# Minibinder substitutions against ribosomal protein bL9

The target was bL9, a protein of the bacterial large ribosomal subunit. All structures and outcomes here were predicted computationally, and none was checked by experiment.

Target sequence: MQVIFLQDVKNVGKKGQLKNVPDGYARNFLLARGLASAATPAAVSKVKQDEEKKKVQLALEKQEIQKLADALKDKKVVIKARAKDGKLFGSITQKEIVLEIRKQLGLIVSEKAITEGHIKELGERSMKISLDFGITATIAVTVEQA

Starting design: MFKIKRVMRKFSKKDRKKFKKFLKEQGYEDYSDEEAVDKIIEIFKDKPDQLENLVFYFLREYGIKDLLKELDQ

Modelled complex:
Amino acid sequence: MQVIFLQDVKNVGKKGQLKNVPDGYARNFLLARGLASAATPAAVSKVKQDEEKKKVQLALEKQEIQKLADALKDKKVVIKARAKDGKLFGSITQKEIVLEIRKQLGLIVSEKAITEGHIKELGERSMKISLDFGITATIAVTVEQA
Amino acid sequence: MFKIKRVMRKFSKKDRKKFKKFLKEQGYEDYSDEEAVDKIIEIFKDKPDQLENLVFYFLREYGIKDLLKELDQ
């Protein structure tokens, strides 16, 4: 019997899930306790349609993230900071890095995409941008004496 | 650009307040709720890919799923 779960049932199904379950279990437990409802042909069709729309949505979101990664590839950002003997007086935070990416490259990147620590020294480095869907990009970040 | 502008014109009152907050966080000026959309469209009039990036990030970060779906179409 196909059922649509009305709430999570441990080790059996999640709320909103369409699943085939044994008829006795469905009637005597899931349906009887309001944990699931019998799946009509219309309800089954709607669940399948909703699942397909979600897949299409995720693929389009991944495509937008890939466009961002392509736009970041091989780009350079230059940050000027006060330093003594090559060490910054303060550190450059992820917030400041994403702000410079916006200012210099015109691209919006989340602070969470920068997983490396704060920058504390002058010099050139490659920085990994960890975007969603396992997509990454590398930019060059140069910190120069202000 | 035409599709991105159409999506931005559909921002609700709540969406515009969120968009203002988002722009301030990104280092833009503190626009009014009413003017923020028009100001950003003008800034990016010759940069449609950058406008798309900004709007996509905003809609996704603030969980505005209906408009995010429309942008992706």

The 73-residue binder sat across the target helix bearing L60, E61, E64 and I65, and a neighbouring patch formed by R102 and the loop around I108. Binder helix 4 spanned both, with F56 against the target helix and N53, L54 and Y57 along the loop. The binder's Q26 and Y28 met target R102, while its helix 5 lay beside target L60 and E61.

## 1. L to E at position 68

Binder L68, in helix 5, rested against target E61. With glutamate there, the design ranked worse and was set aside. No reliable pose emerged, but repulsion between the two carboxylates is a plausible cause.

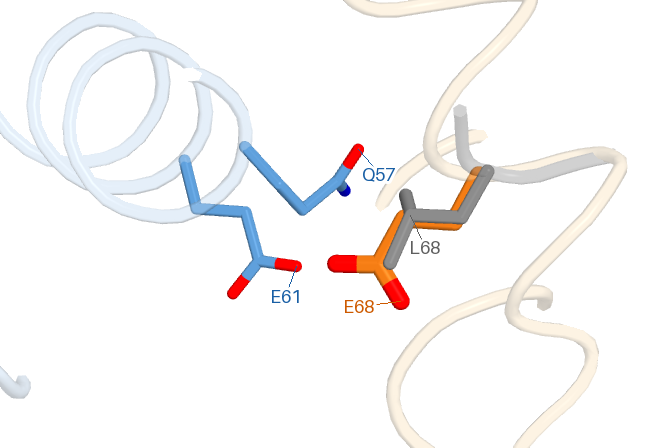
L to E at position 68, overlaid on the earlier pose, with the old side chain gray, the new one orange and target Q57 and E61 blue. Throughout, dashed lines are the polar contacts of just the one model drawn; the description keeps to bonds found in a majority of the models.

## 2. D to L at position 72

Binder D72, also in helix 5, hydrogen-bonded to target Q57 and touched L60, with its charge close to E61 and E64. The predicted effect was strongly positive, and this became the working design. Leucine lay against target L60, E61 and E64. It probably relieved repulsion while covering the carbon stretches of the glutamates, outweighing the lost hydrogen bond.

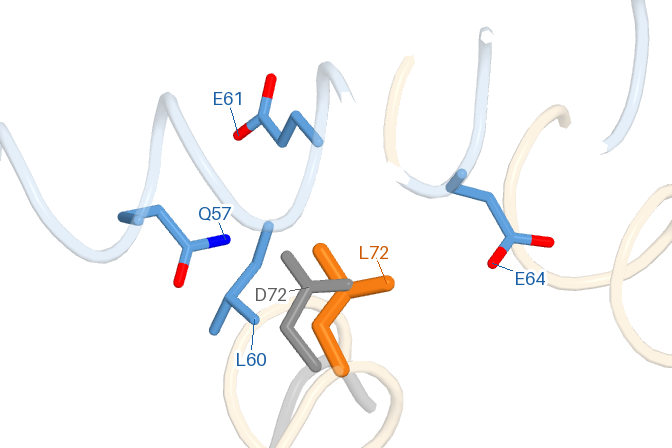
D to L at position 72, with target Q57, L60, E61 and E64.

## 3. L to N at position 72

This step replaced the leucine covering target L60, E61 and E64. The variant ranked far worse, so leucine stayed. Asparagine reached only L60, suggesting that the site rewards nonpolar packing as well as the absence of negative charge.

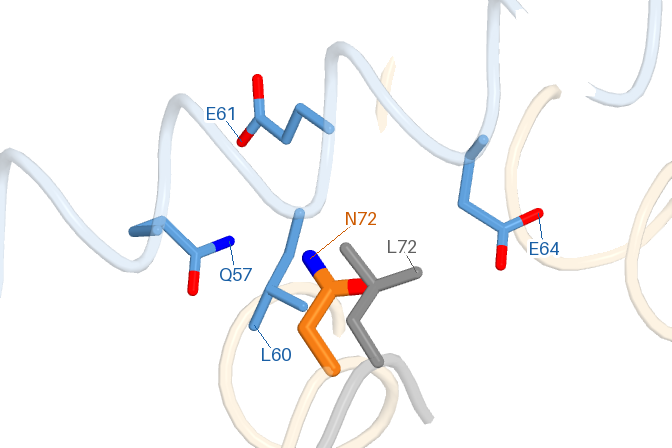
L to N at position 72, with target Q57, L60, E61 and E64.

## 4. Y to L at position 57

Binder Y57, in helix 4, lay on target I108 and S110. The leucine variant was predicted to bind more weakly and was dropped. It kept I108 but lost S110, perhaps because leucine lacks the ring's reach. Nearby, target I108 gained packing from binder N53 and lost it from Q26.

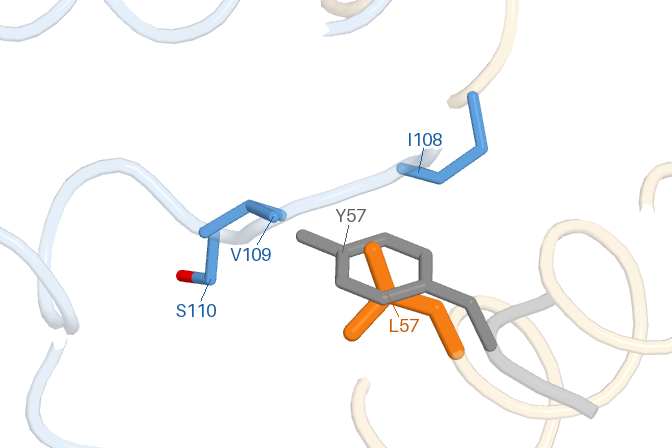
Y to L at position 57, with target I108, V109 and S110.

## 5. E to R at position 52

Binder E52, in helix 4, formed a salt bridge with target K67 while touching the like-charged E64. The ranking was essentially unchanged, and glutamate was retained. Arginine paired with E64 but sat near K67, apparently trading one attraction and one repulsion for their mirror images.

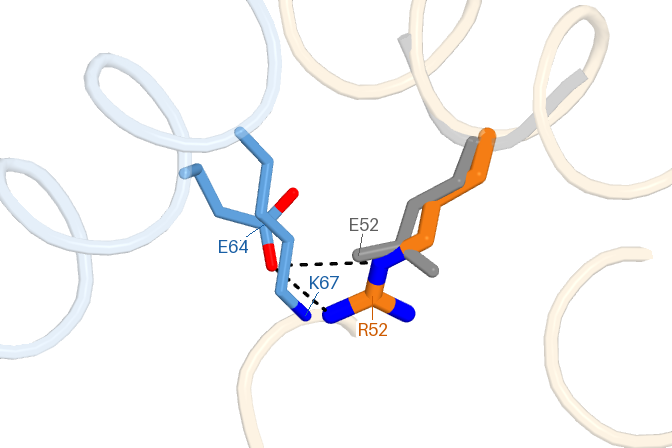
E to R at position 52, with target E64 and K67.

## 6. Q to D at position 26

Binder Q26, in helix 2, touched target I108 and hydrogen-bonded through its backbone to R102. Aspartate had a large negative predicted effect and was not kept. It preserved the backbone bond and added packing and a salt bridge with R102, but left I108. The ion pair seemingly could not compensate for putting a short, charged group beside a hydrophobic patch.

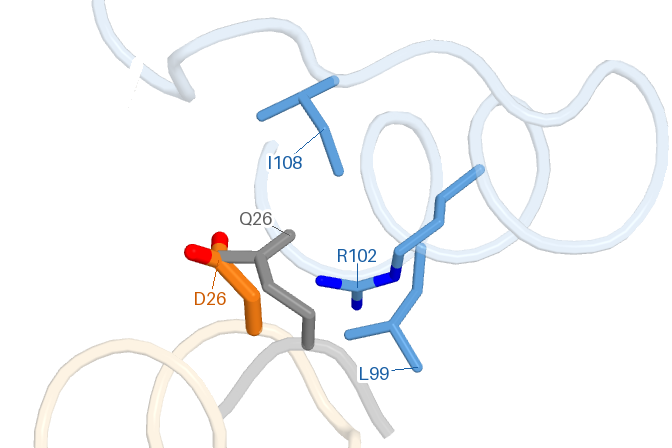
Q to D at position 26, with target L99, R102 and I108.

## 7. Q to Y at position 26

The same glutamine, contacting target I108 and R102, was exchanged for tyrosine. This variant was predicted to bind more tightly and became the working design. Y26 kept both contacts and also reached target V98, so its ring likely buried more hydrophobic surface. Binder Y57 meanwhile traded target S110 for target L68.

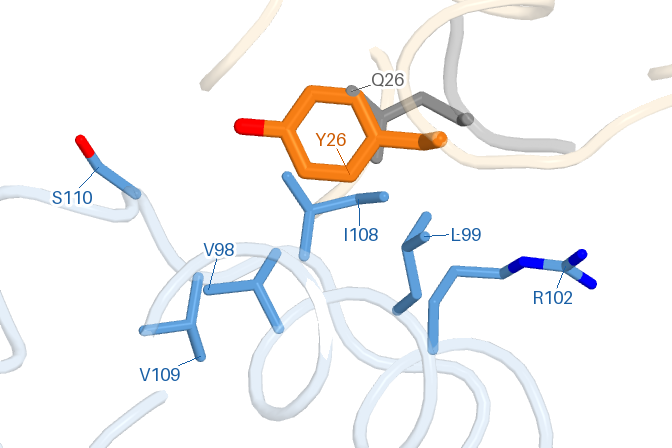
Q to Y at position 26, with target residues including V98, R102 and I108.

## 8. E to R at position 52

With Y26 in place, binder E52 still touched target E64 and paired with K67. The predicted effect of arginine was about neutral, leaving the working design unchanged. The salt bridge again moved to E64, probably offset by the nearby positive charge of K67.

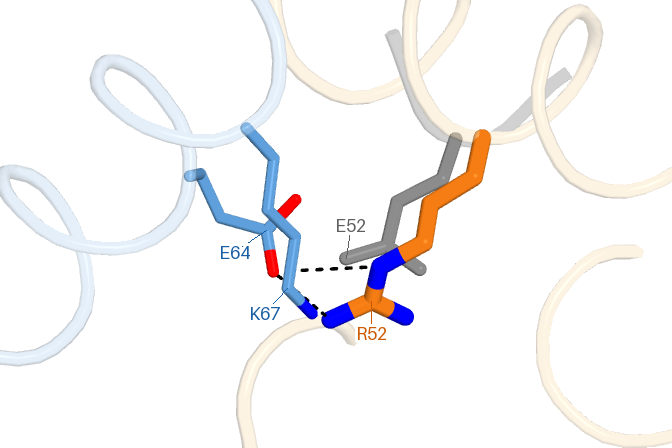
E to R at position 52, beside target E64 and K67.

## 9. Y to E at position 26

Binder Y26 covered target V98 and I108, with its backbone bonded to R102. Glutamate ranked far worse and was discarded. The complex could not be modelled with confidence, though the result, like that for aspartate, suggests this patch disfavors a carboxylate.

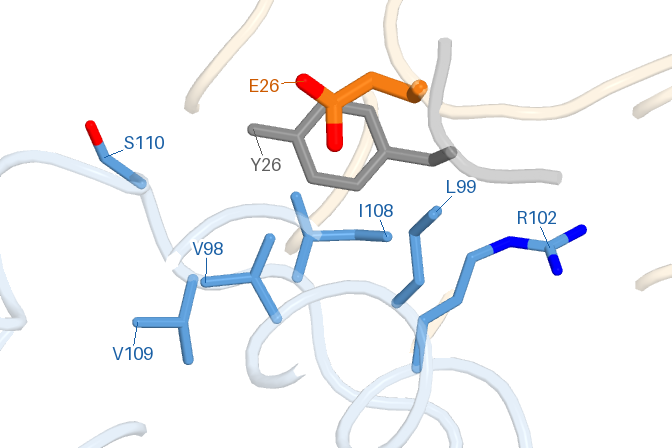
Y to E at position 26, with target residues including V98, R102 and I108.

## 10. Y to A at position 28

Y28, in a binder loop, leaned on target R102. Predicted binding was much weaker with alanine, so tyrosine remained. The binder's placement became uncertain. An aromatic ring offers arginine a broad face, which a methyl group presumably could not replace.

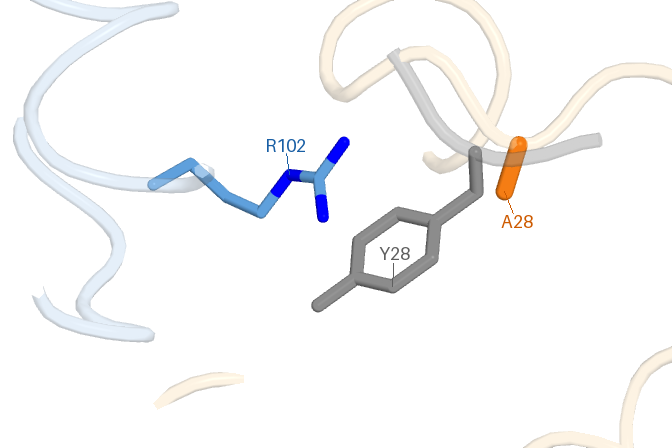
Y to A at position 28, overlaid on the earlier pose, with target R102.

## 11. N to I at position 53

Binder N53, in helix 4, hydrogen-bonded to the backbone of target I108. The substitution ranked far worse and was rejected. Isoleucine touched target L68 instead, and among other rearrangements binder Y57 lost target I108. A nonpolar side chain cannot satisfy a polar backbone group, which may have cost more than the new packing returned.

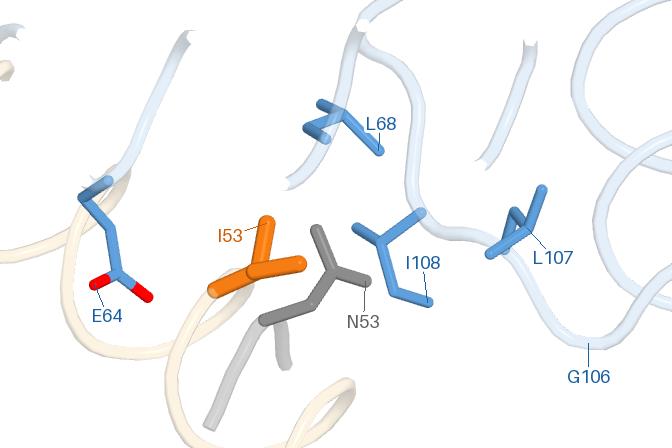
N to I at position 53, with target residues including L68, L107 and I108.

## 12. F to H at position 56

Binder F56, in helix 4, nestled against target E61, E64 and I65. The predicted effect was strongly negative, and phenylalanine stayed. There was no dependable pose to inspect; histidine's smaller, more polar ring may cover I65 and the glutamate stems poorly.

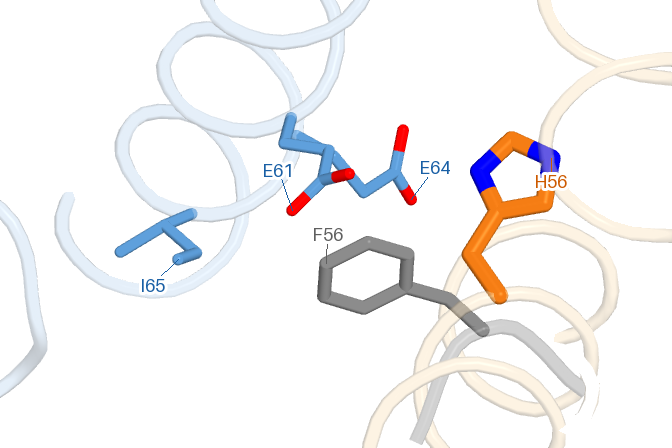
F to H at position 56, overlaid on the earlier pose, with target E61, E64 and I65.

## 13. Y to N at position 28

This step replaced the loop tyrosine lying against target R102. The variant was predicted to bind far more weakly and was not carried forward. Asparagine made no consistent target contact, and binder G27 lost its backbone hydrogen bond to R102. The ring may therefore help hold the loop and arginine together.

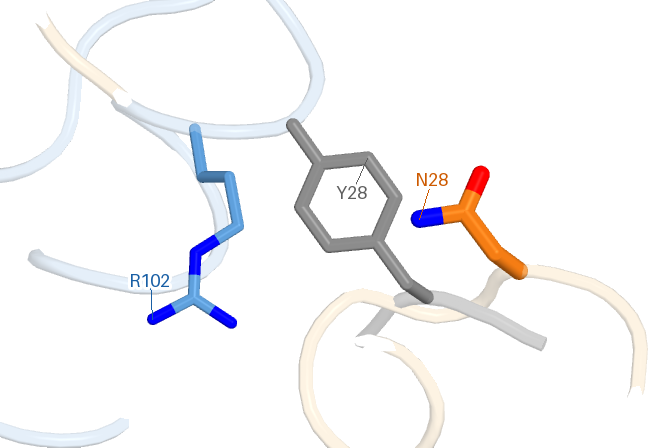
Y to N at position 28, with target R102.

## 14. F to I at position 56

Isoleucine took the place of the ring contacting target E61, E64 and I65. It ranked far worse and was dropped. The pose shifted, placing I56 on target I108, while binder Y26, E52 and Y57 lost packing on target V98, E64 and L68, respectively. Hydrophobicity alone seemed insufficient without the ring's size and shape.

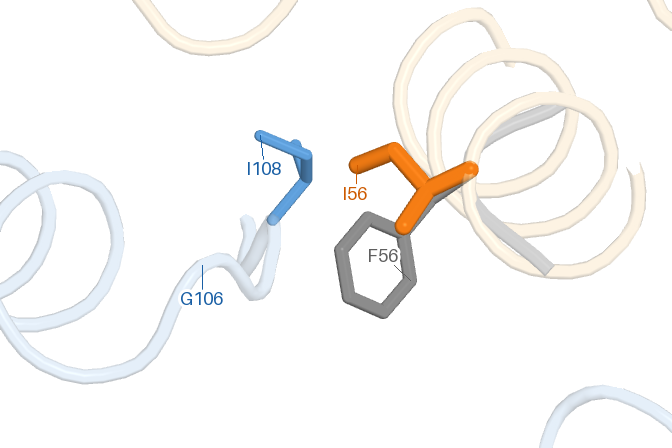
F to I at position 56, with the old binder overlaid on the new pose beside target G106 and I108.

## 15. F to M at position 56

Binder F56, still on target E61, E64 and I65, was changed to methionine. Much weaker binding was predicted, and the working design stood. No trustworthy pose resulted. Together with histidine and isoleucine, this flexible chain pointed to a need for a broad, rigid, nonpolar side chain.

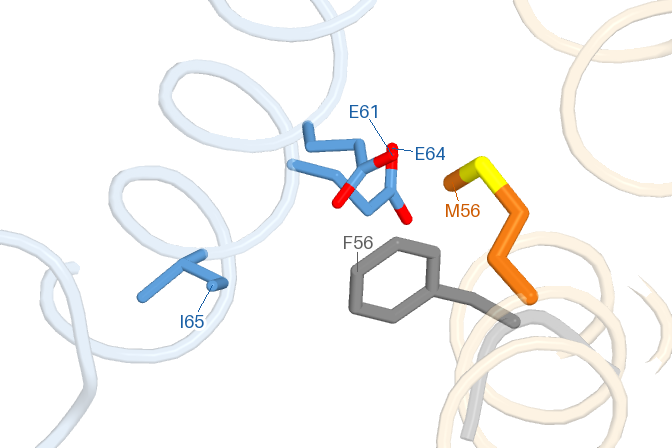
F to M at position 56, overlaid on the earlier pose, with target E61, E64 and I65.

## 16. L to K at position 72

Binder L72 lay across target L60, E61 and E64. Lysine had a large negative predicted effect and was not adopted. It touched L60 and formed a salt bridge with E64, but lost E61 and approached the like-charged K67. Binder Y26 also lost target V98. Nonpolar coverage appeared more valuable here than charge pairing.

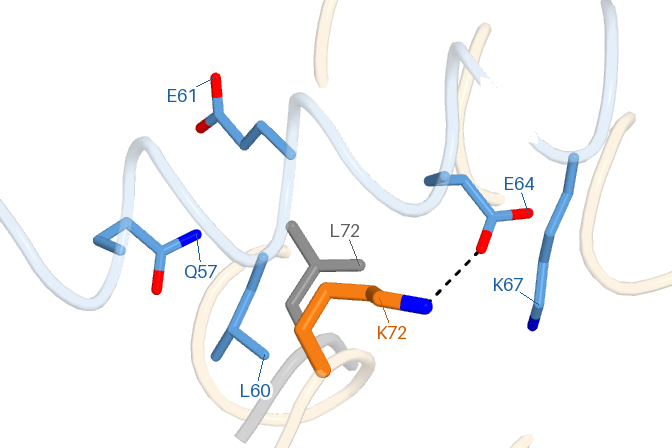
L to K at position 72, with target Q57, L60, E61, E64 and K67.

## 17. L to Y at position 54

Binder L54, in helix 4, touched target I108. The tyrosine variant ranked far worse, so leucine was kept. Y54 contacted both I108 and R102, while binder G27 lost its backbone bond to that arginine. The bulkier ring may have crowded the loop's arrangement around R102.

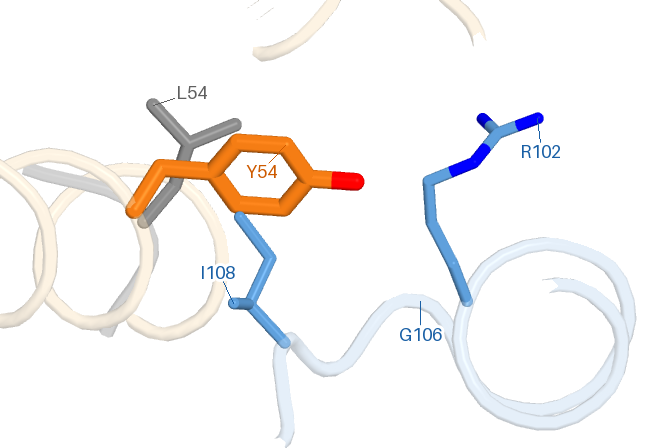
L to Y at position 54, with target R102, G106 and I108.

## 18. Y to Q at position 28

Glutamine replaced the binder ring resting on target R102. The predicted effect was strongly negative, and tyrosine was retained. Like asparagine, glutamine found no stable partner, and the bond from binder G27 to R102 disappeared. A longer amide apparently could not stand in for an aromatic face.

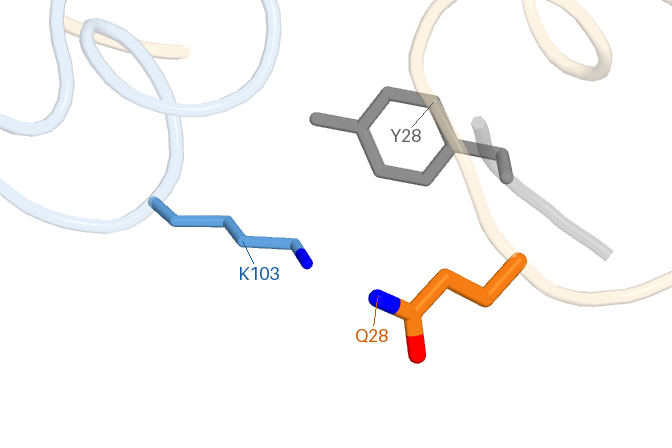
Y to Q at position 28, with the old binder overlaid on the new pose beside target K103.

## Final design and what the target favors

The best design of the series carried D to L at position 72 and Q to Y at position 26. It ranked far better than the start and had a confidently predicted interface.

Final sequence: MFKIKRVMRKFSKKDRKKFKKFLKEYGYEDYSDEEAVDKIIEIFKDKPDQLENLVFYFLREYGIKDLLKELLQ

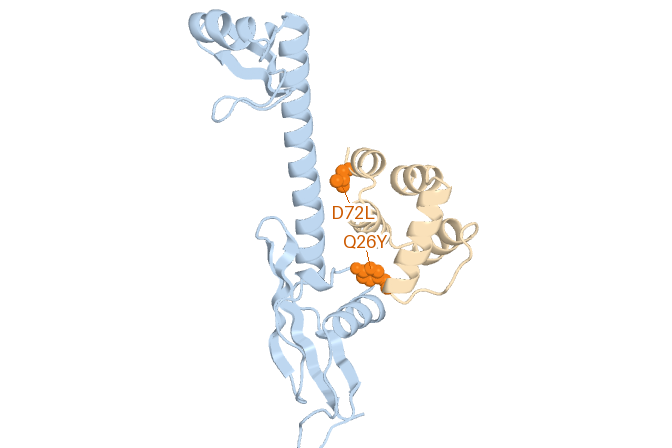
The final complex, with the target pale blue, the binder pale orange and the side chains that differ from the start as orange spheres.

Along the target helix, the predictions favor nonpolar coverage despite its acidic residues: phenylalanine at binder position 56 and leucine at 72, with leucine also preferred to glutamate at 68. Around target V98, R102 and I108, they favor tyrosines at binder positions 26, 28 and 57, leucine over a bulkier ring at 54, and asparagine at 53 to hydrogen-bond with the target backbone. Binder position 52, between opposite charges, accepted glutamate or arginine about equally.

The predictions argue against acidic residues at binder position 26, polar or charged ones at 72, and replacing the rings at 28 and 56 with the smaller or more flexible groups tried. New salt bridges did not improve predicted binding in any step, least of all when they came at the cost of nonpolar packing.